# A nanobody against a helical patch of an XRE family regulator

The binder covered a mostly helical patch on an XRE family transcriptional regulator from Bacillota. One helix presented the target's L21 and L22 beside the charged R17, E18 and E20, with G24 in the following loop. Another contributed E50 and G51.

Target sequence: MKILLKEIRRKKRLTIREVELLTGISRSAVNRIENEMVSPSMDEMEMLAEGLHMGIVDLFDSDVKYANEEND

Starting nanobody, numbered sequentially along the chain: QVQLQESGGGLVQAGGSLKLSCTASGLVSSLNAMGWFRQIARKKREFVASIVLEISYTNYLDSVKGRFIISRDDAKNTLYLQMNSLKPEDTAVYYCAAKKGKGLLRRVEAADYWGQGTQVTVSS

Predicted complex (target, then binder):
């Protein structure tokens, strides 16, 4: 799973402090999450989505993001 | 320990405008965000607009975006809501709210302080 927070933050031209103010996630936690040093909790994903005004599904990428069916 | 006092409500014709004010007093330096919620009759209180004070980041309910403008006067500790192009469905009691903790003020549960509310009535 790839967390897209850093790319999103830079595209929105937000500092890590501004993400903290918008989301309630501490600056140190934002830094660790966006550099993929830790996995965010689902609660943190909700806080990121709400604070950045995005859907949770837009915050990450994954090969198993959706169920794969053998009827392609 | 923050007190919020709304003013500026009233009766207005559809298409008209009103400007709401909310004066904050007490420990106002503790606040991260301020905003407006409304309660339409027989419905739960809903988010209208808010601002993250340090960075002036604004956000709006989709149905009021472009018609309502949140602003503030820091010297007066006063938050404003300019409401333009008012519709009968905007009729509600409008509440000023404030939040101490970091994060957006978009949910009722996130508000730490509430005003008493001011009635806005939009006639057709």
């Amino acid at each position: 799973m790839k967390i897209l927070l850093k790319e999103i933050r830079r595209k929105k031209r937000l500092t890590i402090r501004e993400v903290e103010l918008l989301t309630g996630i501490s600056r140190s936690a934002v830094n660790r999450i966006e550099n993929e040093m830790v996995s965010p909790s689902m609660d943190e994903m909700e806080m990121l989505a709400e604070g950045l005004h995005m859907g949770i599904v837009d915050l990450f990428d994954s090969d198993v993001k959706y169920a794969n069916e053998e009827n392609d | 320990q923050v007190q919020l006092q709304e003013s500026g409500g009233g009766l207005v014709q559809a298409g008209g405008s009103l400007k709401l004010s909310c004066t904050a007093s007490g420990l106002v330096s503790s606040l991260n965000a301020m905003g407006w919620f409304r309660q339409i009759a027989r419905k739960k209180r809903e988010f209208v607009a808010s601002i993250v004070l340090e960075i002036s980041y604004t956000n709006y309910l989709d149905s009021v975006k472009g018609r309502f403008i949140i602003s503030r006067d820091d010297a007066k500790n006063t938050l404003y809501l300019q409401m333009n192009s008012l519709k009968p469905e905007d009729t509600a009691v409008y509440y000023c709210a404030a939040k101490k903790g970091k994060g957006l003020l978009r949910r009722v549960e996130a508000a730490d302080y509430w005003g008493q509310g001011t009635q806005v009535t939009v006639s057709s």

At the outset, the binder's CDR2 lay against the first of these helices, while CDR3 ran across both. Each round altered the incumbent, the best design so far, and was compared with it. All structures and outcomes here came from a predictive model, so real binding may differ.

## The loops around target L21 and E50

Round 1 made N32->H in CDR1, and the design ranked higher. The asparagine had only grazed target L21, whereas the histidine packed against it and hydrogen-bonded to its backbone. The larger ring probably bridged a gap while still offering a polar atom. H32 was carried forward.

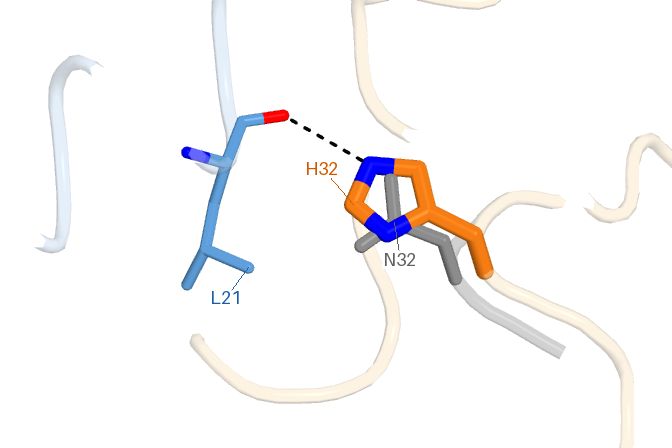
N32->H beside target L21, with the old side chain gray, the new one orange and target residues blue. Dashes in these pictures mark polar contacts in a single prediction; the text goes by what most predictions agree on, which may be fewer bonds.

Round 2 paired K100->T with R107->H in CDR3 and was predicted to be beneficial. Position 100 had no lasting target contact with either side chain. At 107, a salt bridge to target E50 gave way to a hydrogen bond, with packing retained. A positive charge there seemed unnecessary, though the gain could not be assigned to either substitution. Both entered the incumbent.

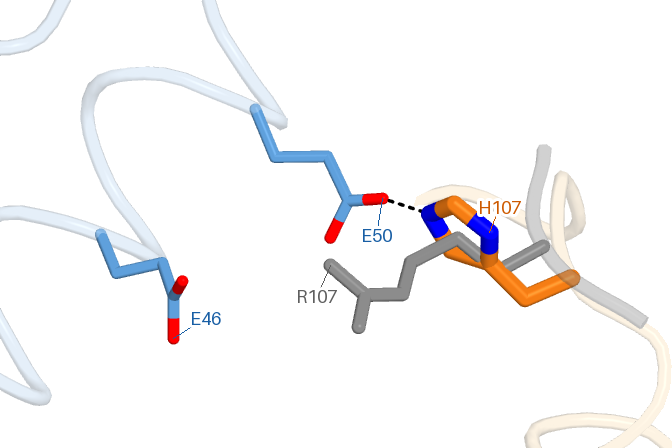
R107->H with target E46 and E50.

## The flank at target R17 and E20

E54->D, in round 3, was expected to hurt. The CDR2 glutamate had formed a salt bridge with target R17 and packed on L21; aspartate kept only the salt bridge. Being one methylene shorter, it apparently could not serve both partners. E54 stayed.

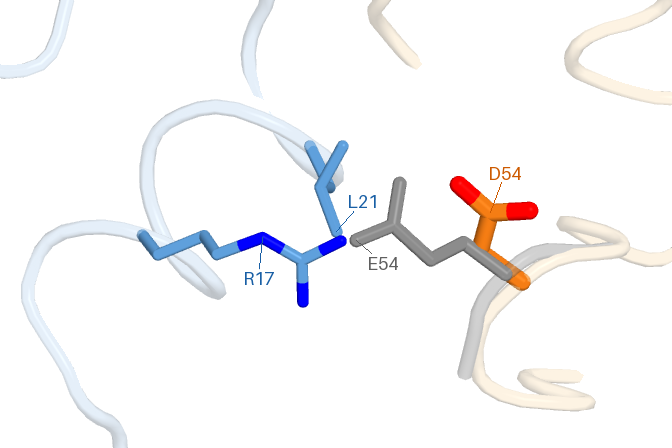
E54->D with target R17 and L21.

With G101->A and K102->Y, round 4 was predicted to bind more tightly. K102 had formed a salt bridge with target E20 but also sat near the like charge of R17. Tyrosine kept the packing on target E20 and L21 and hydrogen-bonded to R17. A neutral ring plausibly suited this mixed-charge surface better, although A101, which made no steady contact, may have helped by stiffening the loop. Both were kept.

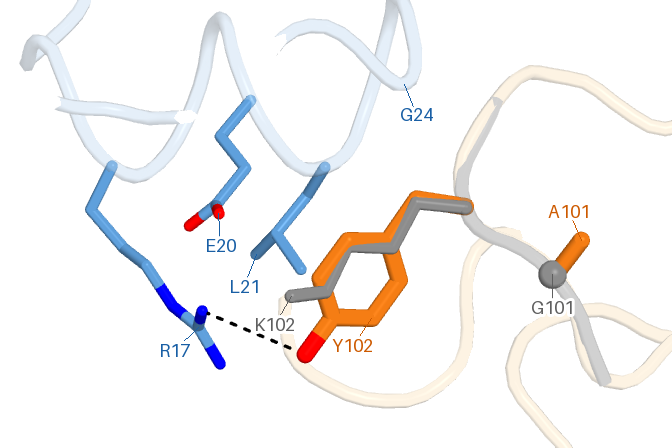
K102->Y and G101->A with target R17, E20, L21 and G24.

Round 5 tried Y102->W, which ranked far lower. The model could no longer place the binder with confidence, so there were no new contacts to read. The bulkier indole may not have fitted where tyrosine lay against target E20 and L21. Y102 remained.

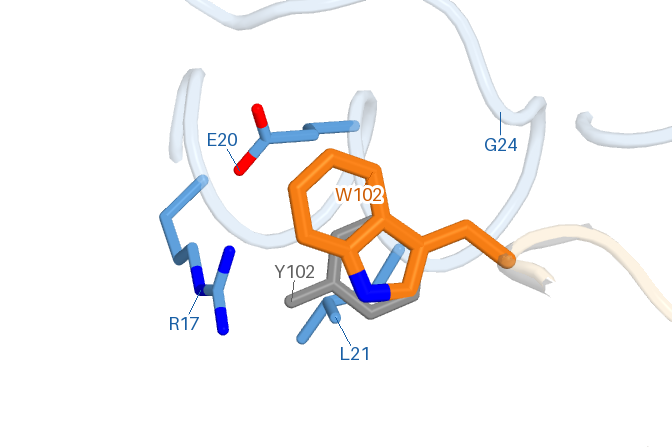
Y102->W with target R17, E20, L21 and G24.

## CDR2 and CDR3 along the leucine pair

Y57->H and E109->S together were predicted to be neutral in round 6. Histidine packed on target L22 as tyrosine had, and position 109 stayed out of steady contact. The binder's I55 lost its packing on target E18 and L21 with no evident net cost. Neither substitution was adopted.

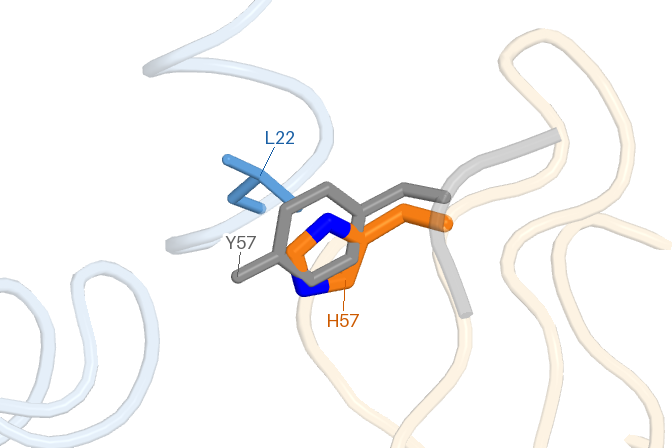
Y57->H beside target L22.

In round 7, Y102->F left the ranking essentially unchanged. Phenylalanine gave up the hydrogen bond to target R17 but still packed on E20 and L21, suggesting that the ring mattered more than the hydroxyl. The incumbent kept its tyrosine.

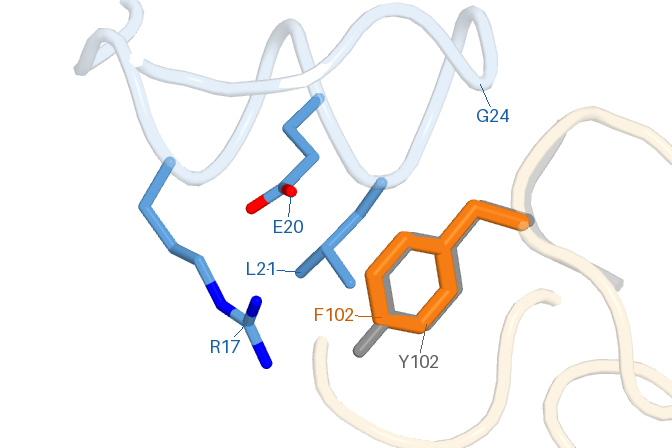
Y102->F with target R17, E20, L21 and G24.

Round 8 combined G103->R with L104->G and was predicted to be strongly deleterious. No reliable binding arrangement emerged. In the incumbent, G103 and L104 made main-chain hydrogen bonds to target L21 and L22 respectively, and the binder's leucine packed on L22 and G51. Arginine may have crowded this close approach, or glycine may have removed needed packing. The pair was discarded.

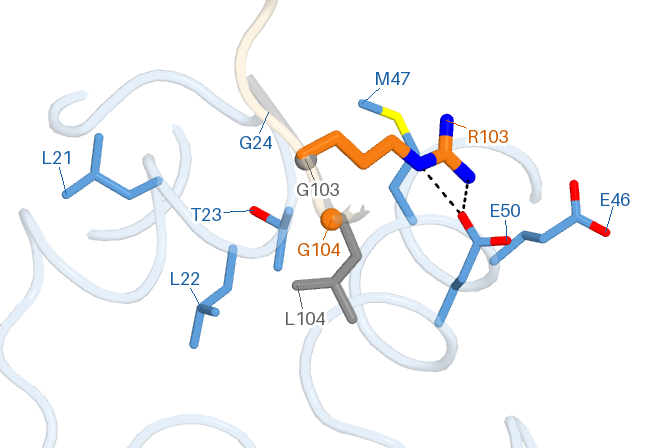
G103->R and L104->G with target L21 to G24, E46, M47 and E50.

## The base of CDR3 and the edges of the patch

K99->R, in round 9, was expected to make little difference. Neither side chain held a contact with the target, and the exchange preserved the charge. K99 was retained.

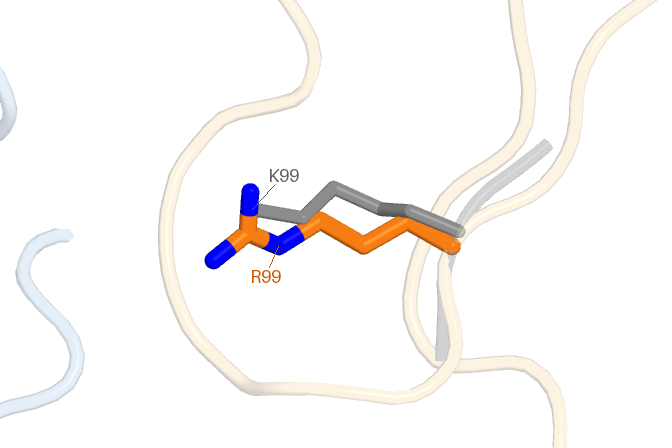
K99->R, with no target residue near enough to be drawn.

Round 10 introduced Y57->T and Y102->G, and the design was predicted to bind more weakly. Threonine still packed on target L22, but glycine merely brushed L21 and G24, giving up the tyrosine's packing and hydrogen bond. The binder's R106 gained packing on target E50. The missing ring at 102 was the likelier cause, though it was not tested alone, and the incumbent stood.

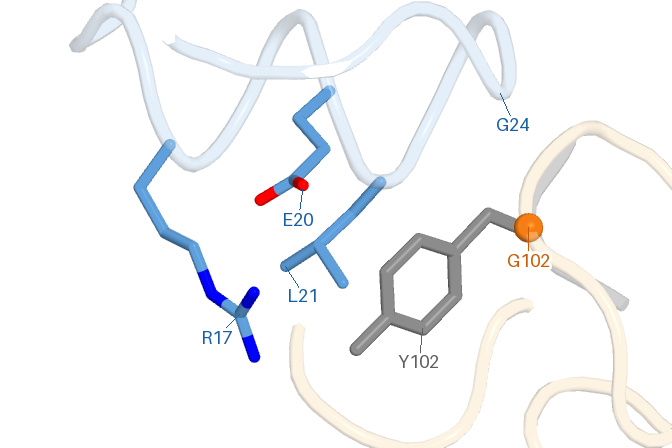
Y102->G with target R17, E20, L21 and G24.

The design from round 11, carrying Y57->D and H107->A, ranked about level with the incumbent. Aspartate still packed on target L22 and hydrogen-bonded to target H53, as did the binder's N59. Alanine lost the hydrogen bond to target E50, but the binder's L104 and R106 now packed there, while I55 left target E18. Gains and losses may have cancelled, and neither substitution was kept.

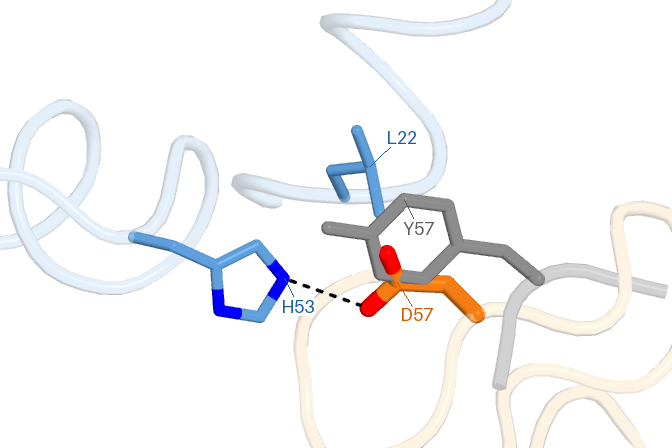
Y57->D with target L22 and H53.

## The center of the patch

Round 12 joined Y102->G to L104->N and was expected to hurt considerably. Glycine again barely reached the target. Asparagine kept the main-chain hydrogen bond to target L22 and added one to the backbone of G51, but lost the leucine's packing on both. The new bond was probably poor compensation for removing nonpolar surface at 102 and 104 together. The design was dropped.

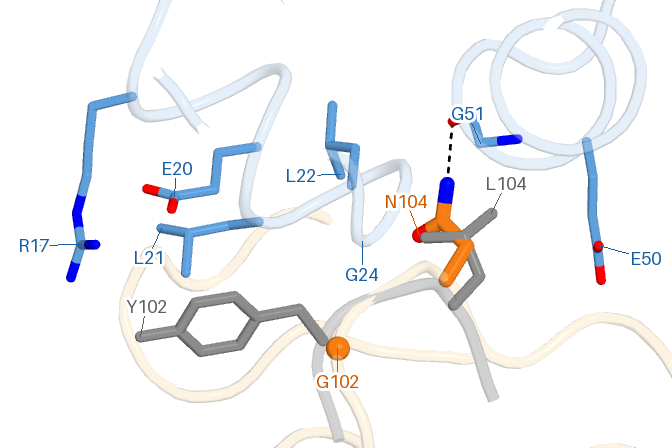
L104->N and Y102->G with target R17, E20, L21, L22, G24, E50 and G51.

Y57->F with G103->Y ranked much lower in round 13. The model found no convincing placement for the binder. Since position 57 had accepted less conservative replacements in other pairings, suspicion fell on 103, where a side chain could obstruct the main-chain approach to target L21. That remained an inference, and neither substitution went forward.

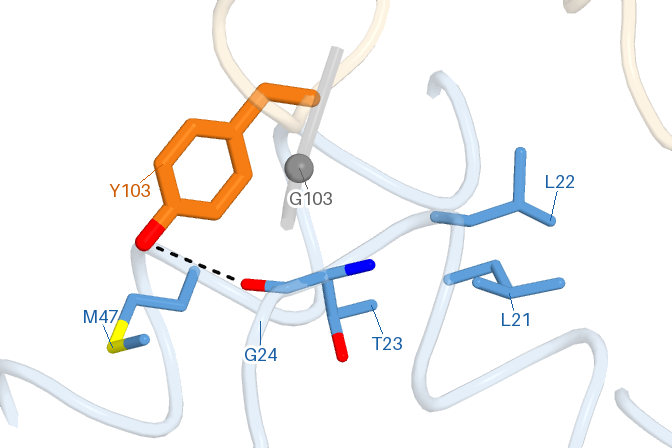
G103->Y with target L21 to G24 and M47.

In round 14, V52->S in CDR2 was predicted to be highly deleterious. The valine had only lightly touched target L21 and L22, yet with serine the complex could not be modelled confidently. Those contacts did not explain so large an effect; perhaps valine supported the neighboring loops or sheltered the leucines from water. V52 stayed.

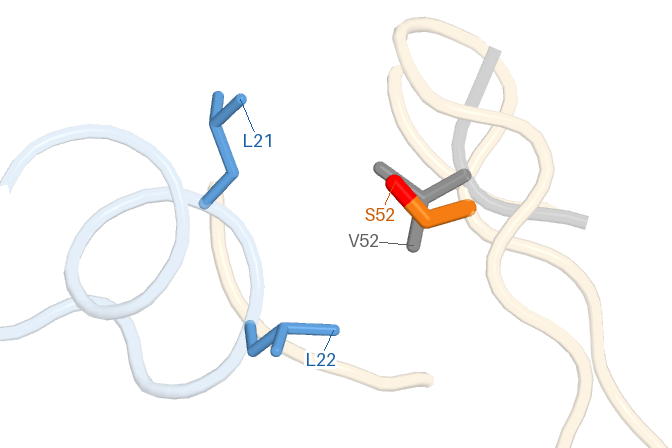
V52->S with target L21 and L22.

Round 15 combined the reversion H32->N with Y102->G and was predicted to bind far more weakly. Both positions were left skimming the target, without their packing on L21 or their hydrogen bonds, and the binder's I55 lost its packing on target E18 and L21. The drop exceeded that of round 10, consistent with both rings helping to enclose L21. The incumbent kept them.

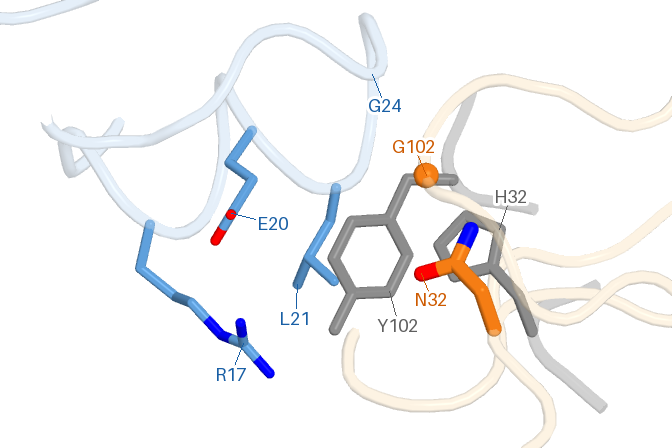
Y102->G and H32->N with target R17, E20, L21 and G24.

Y102->D and L104->T, in round 16, ranked well below the incumbent. Aspartate lost the tyrosine's contacts and put a negative charge beside target E20. Threonine preserved the main-chain bond and the packing on target L22 and G51, while the binder's R106 gained packing and a hydrogen bond at target H53. Repulsion and lost packing at 102 seemed the main cost, though the smaller threonine may have contributed. Neither was retained.

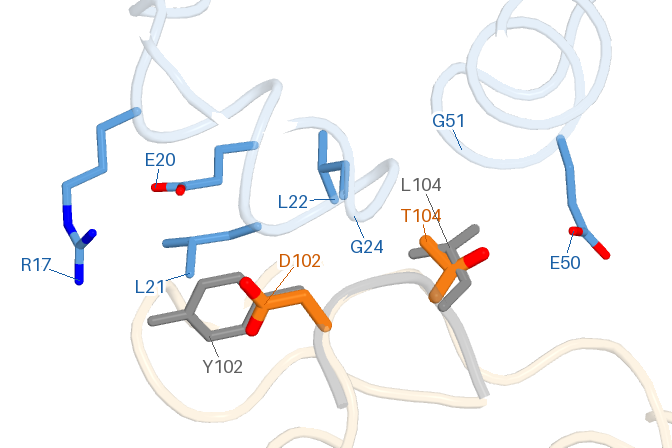
L104->T and Y102->D with target R17, E20, L21, L22, G24, E50 and G51.

Round 17 revisited E54->D, now with A101 and Y102 present, and it was again expected to hurt. This time aspartate lost the salt bridge as well as the packing, making only glancing contact with target R17 and L21. Both tests pointed to a need for glutamate's reach, and E54 stayed.

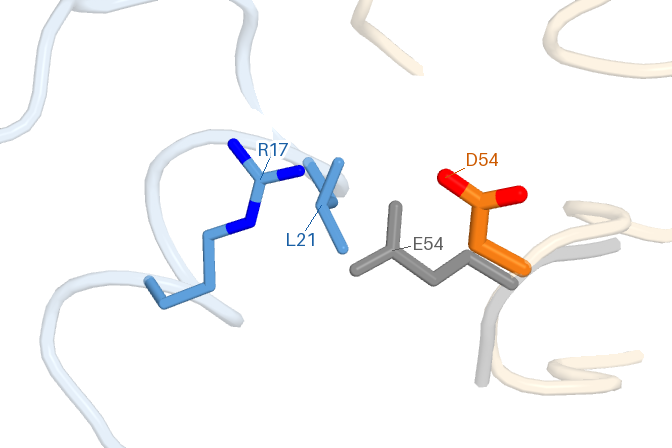
E54->D with target R17 and L21.

## What the target wants from a binder

The best design was the one from round 4, carrying N32->H, K100->T, G101->A, K102->Y and R107->H. It ranked far higher than the start, and its predicted interface was moderately confident.

Final sequence: QVQLQESGGGLVQAGGSLKLSCTASGLVSSLHAMGWFRQIARKKREFVASIVLEISYTNYLDSVKGRFIISRDDAKNTLYLQMNSLKPEDTAVYYCAAKTAYGLLRHVEAADYWGQGTQVTVSS

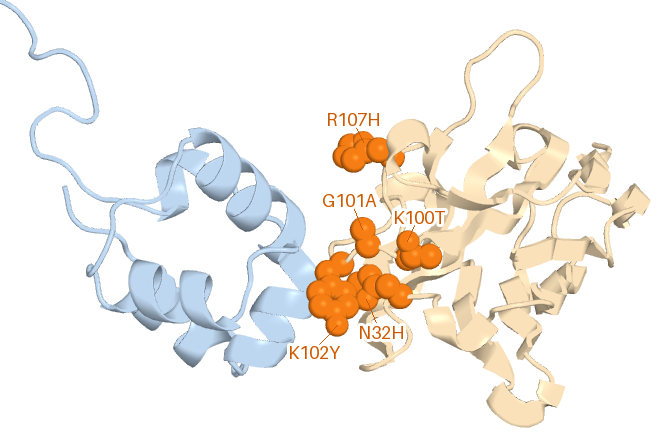
The whole final complex, with the target pale blue, the binder pale orange and side chains that differ from the start as orange spheres.

The predictions favored a binder that closely surrounded target L21 and L22. Around L21, they preferred histidine to asparagine at binder position 32, glutamate at 54 to reach target R17 as well, and a tyrosine or phenylalanine ring at 102. The binder's G103 and L104 supplied main-chain hydrogen bonds, with the leucine packing on target L22 and G51. These two appeared best left alone, although they were only changed in combinations. Valine was favored over serine at 52 despite its slight contact, and I55 added packing but was never varied.

The edges were more forgiving. Position 57 packed on target L22 with varied side chains, and 107 did not appear to need a positive charge opposite target E50. The predictions argued against shortening E54, placing tryptophan, glycine or an acid at 102, putting a bulky side chain at 103, or trading nonpolar packing at the center for polar contacts.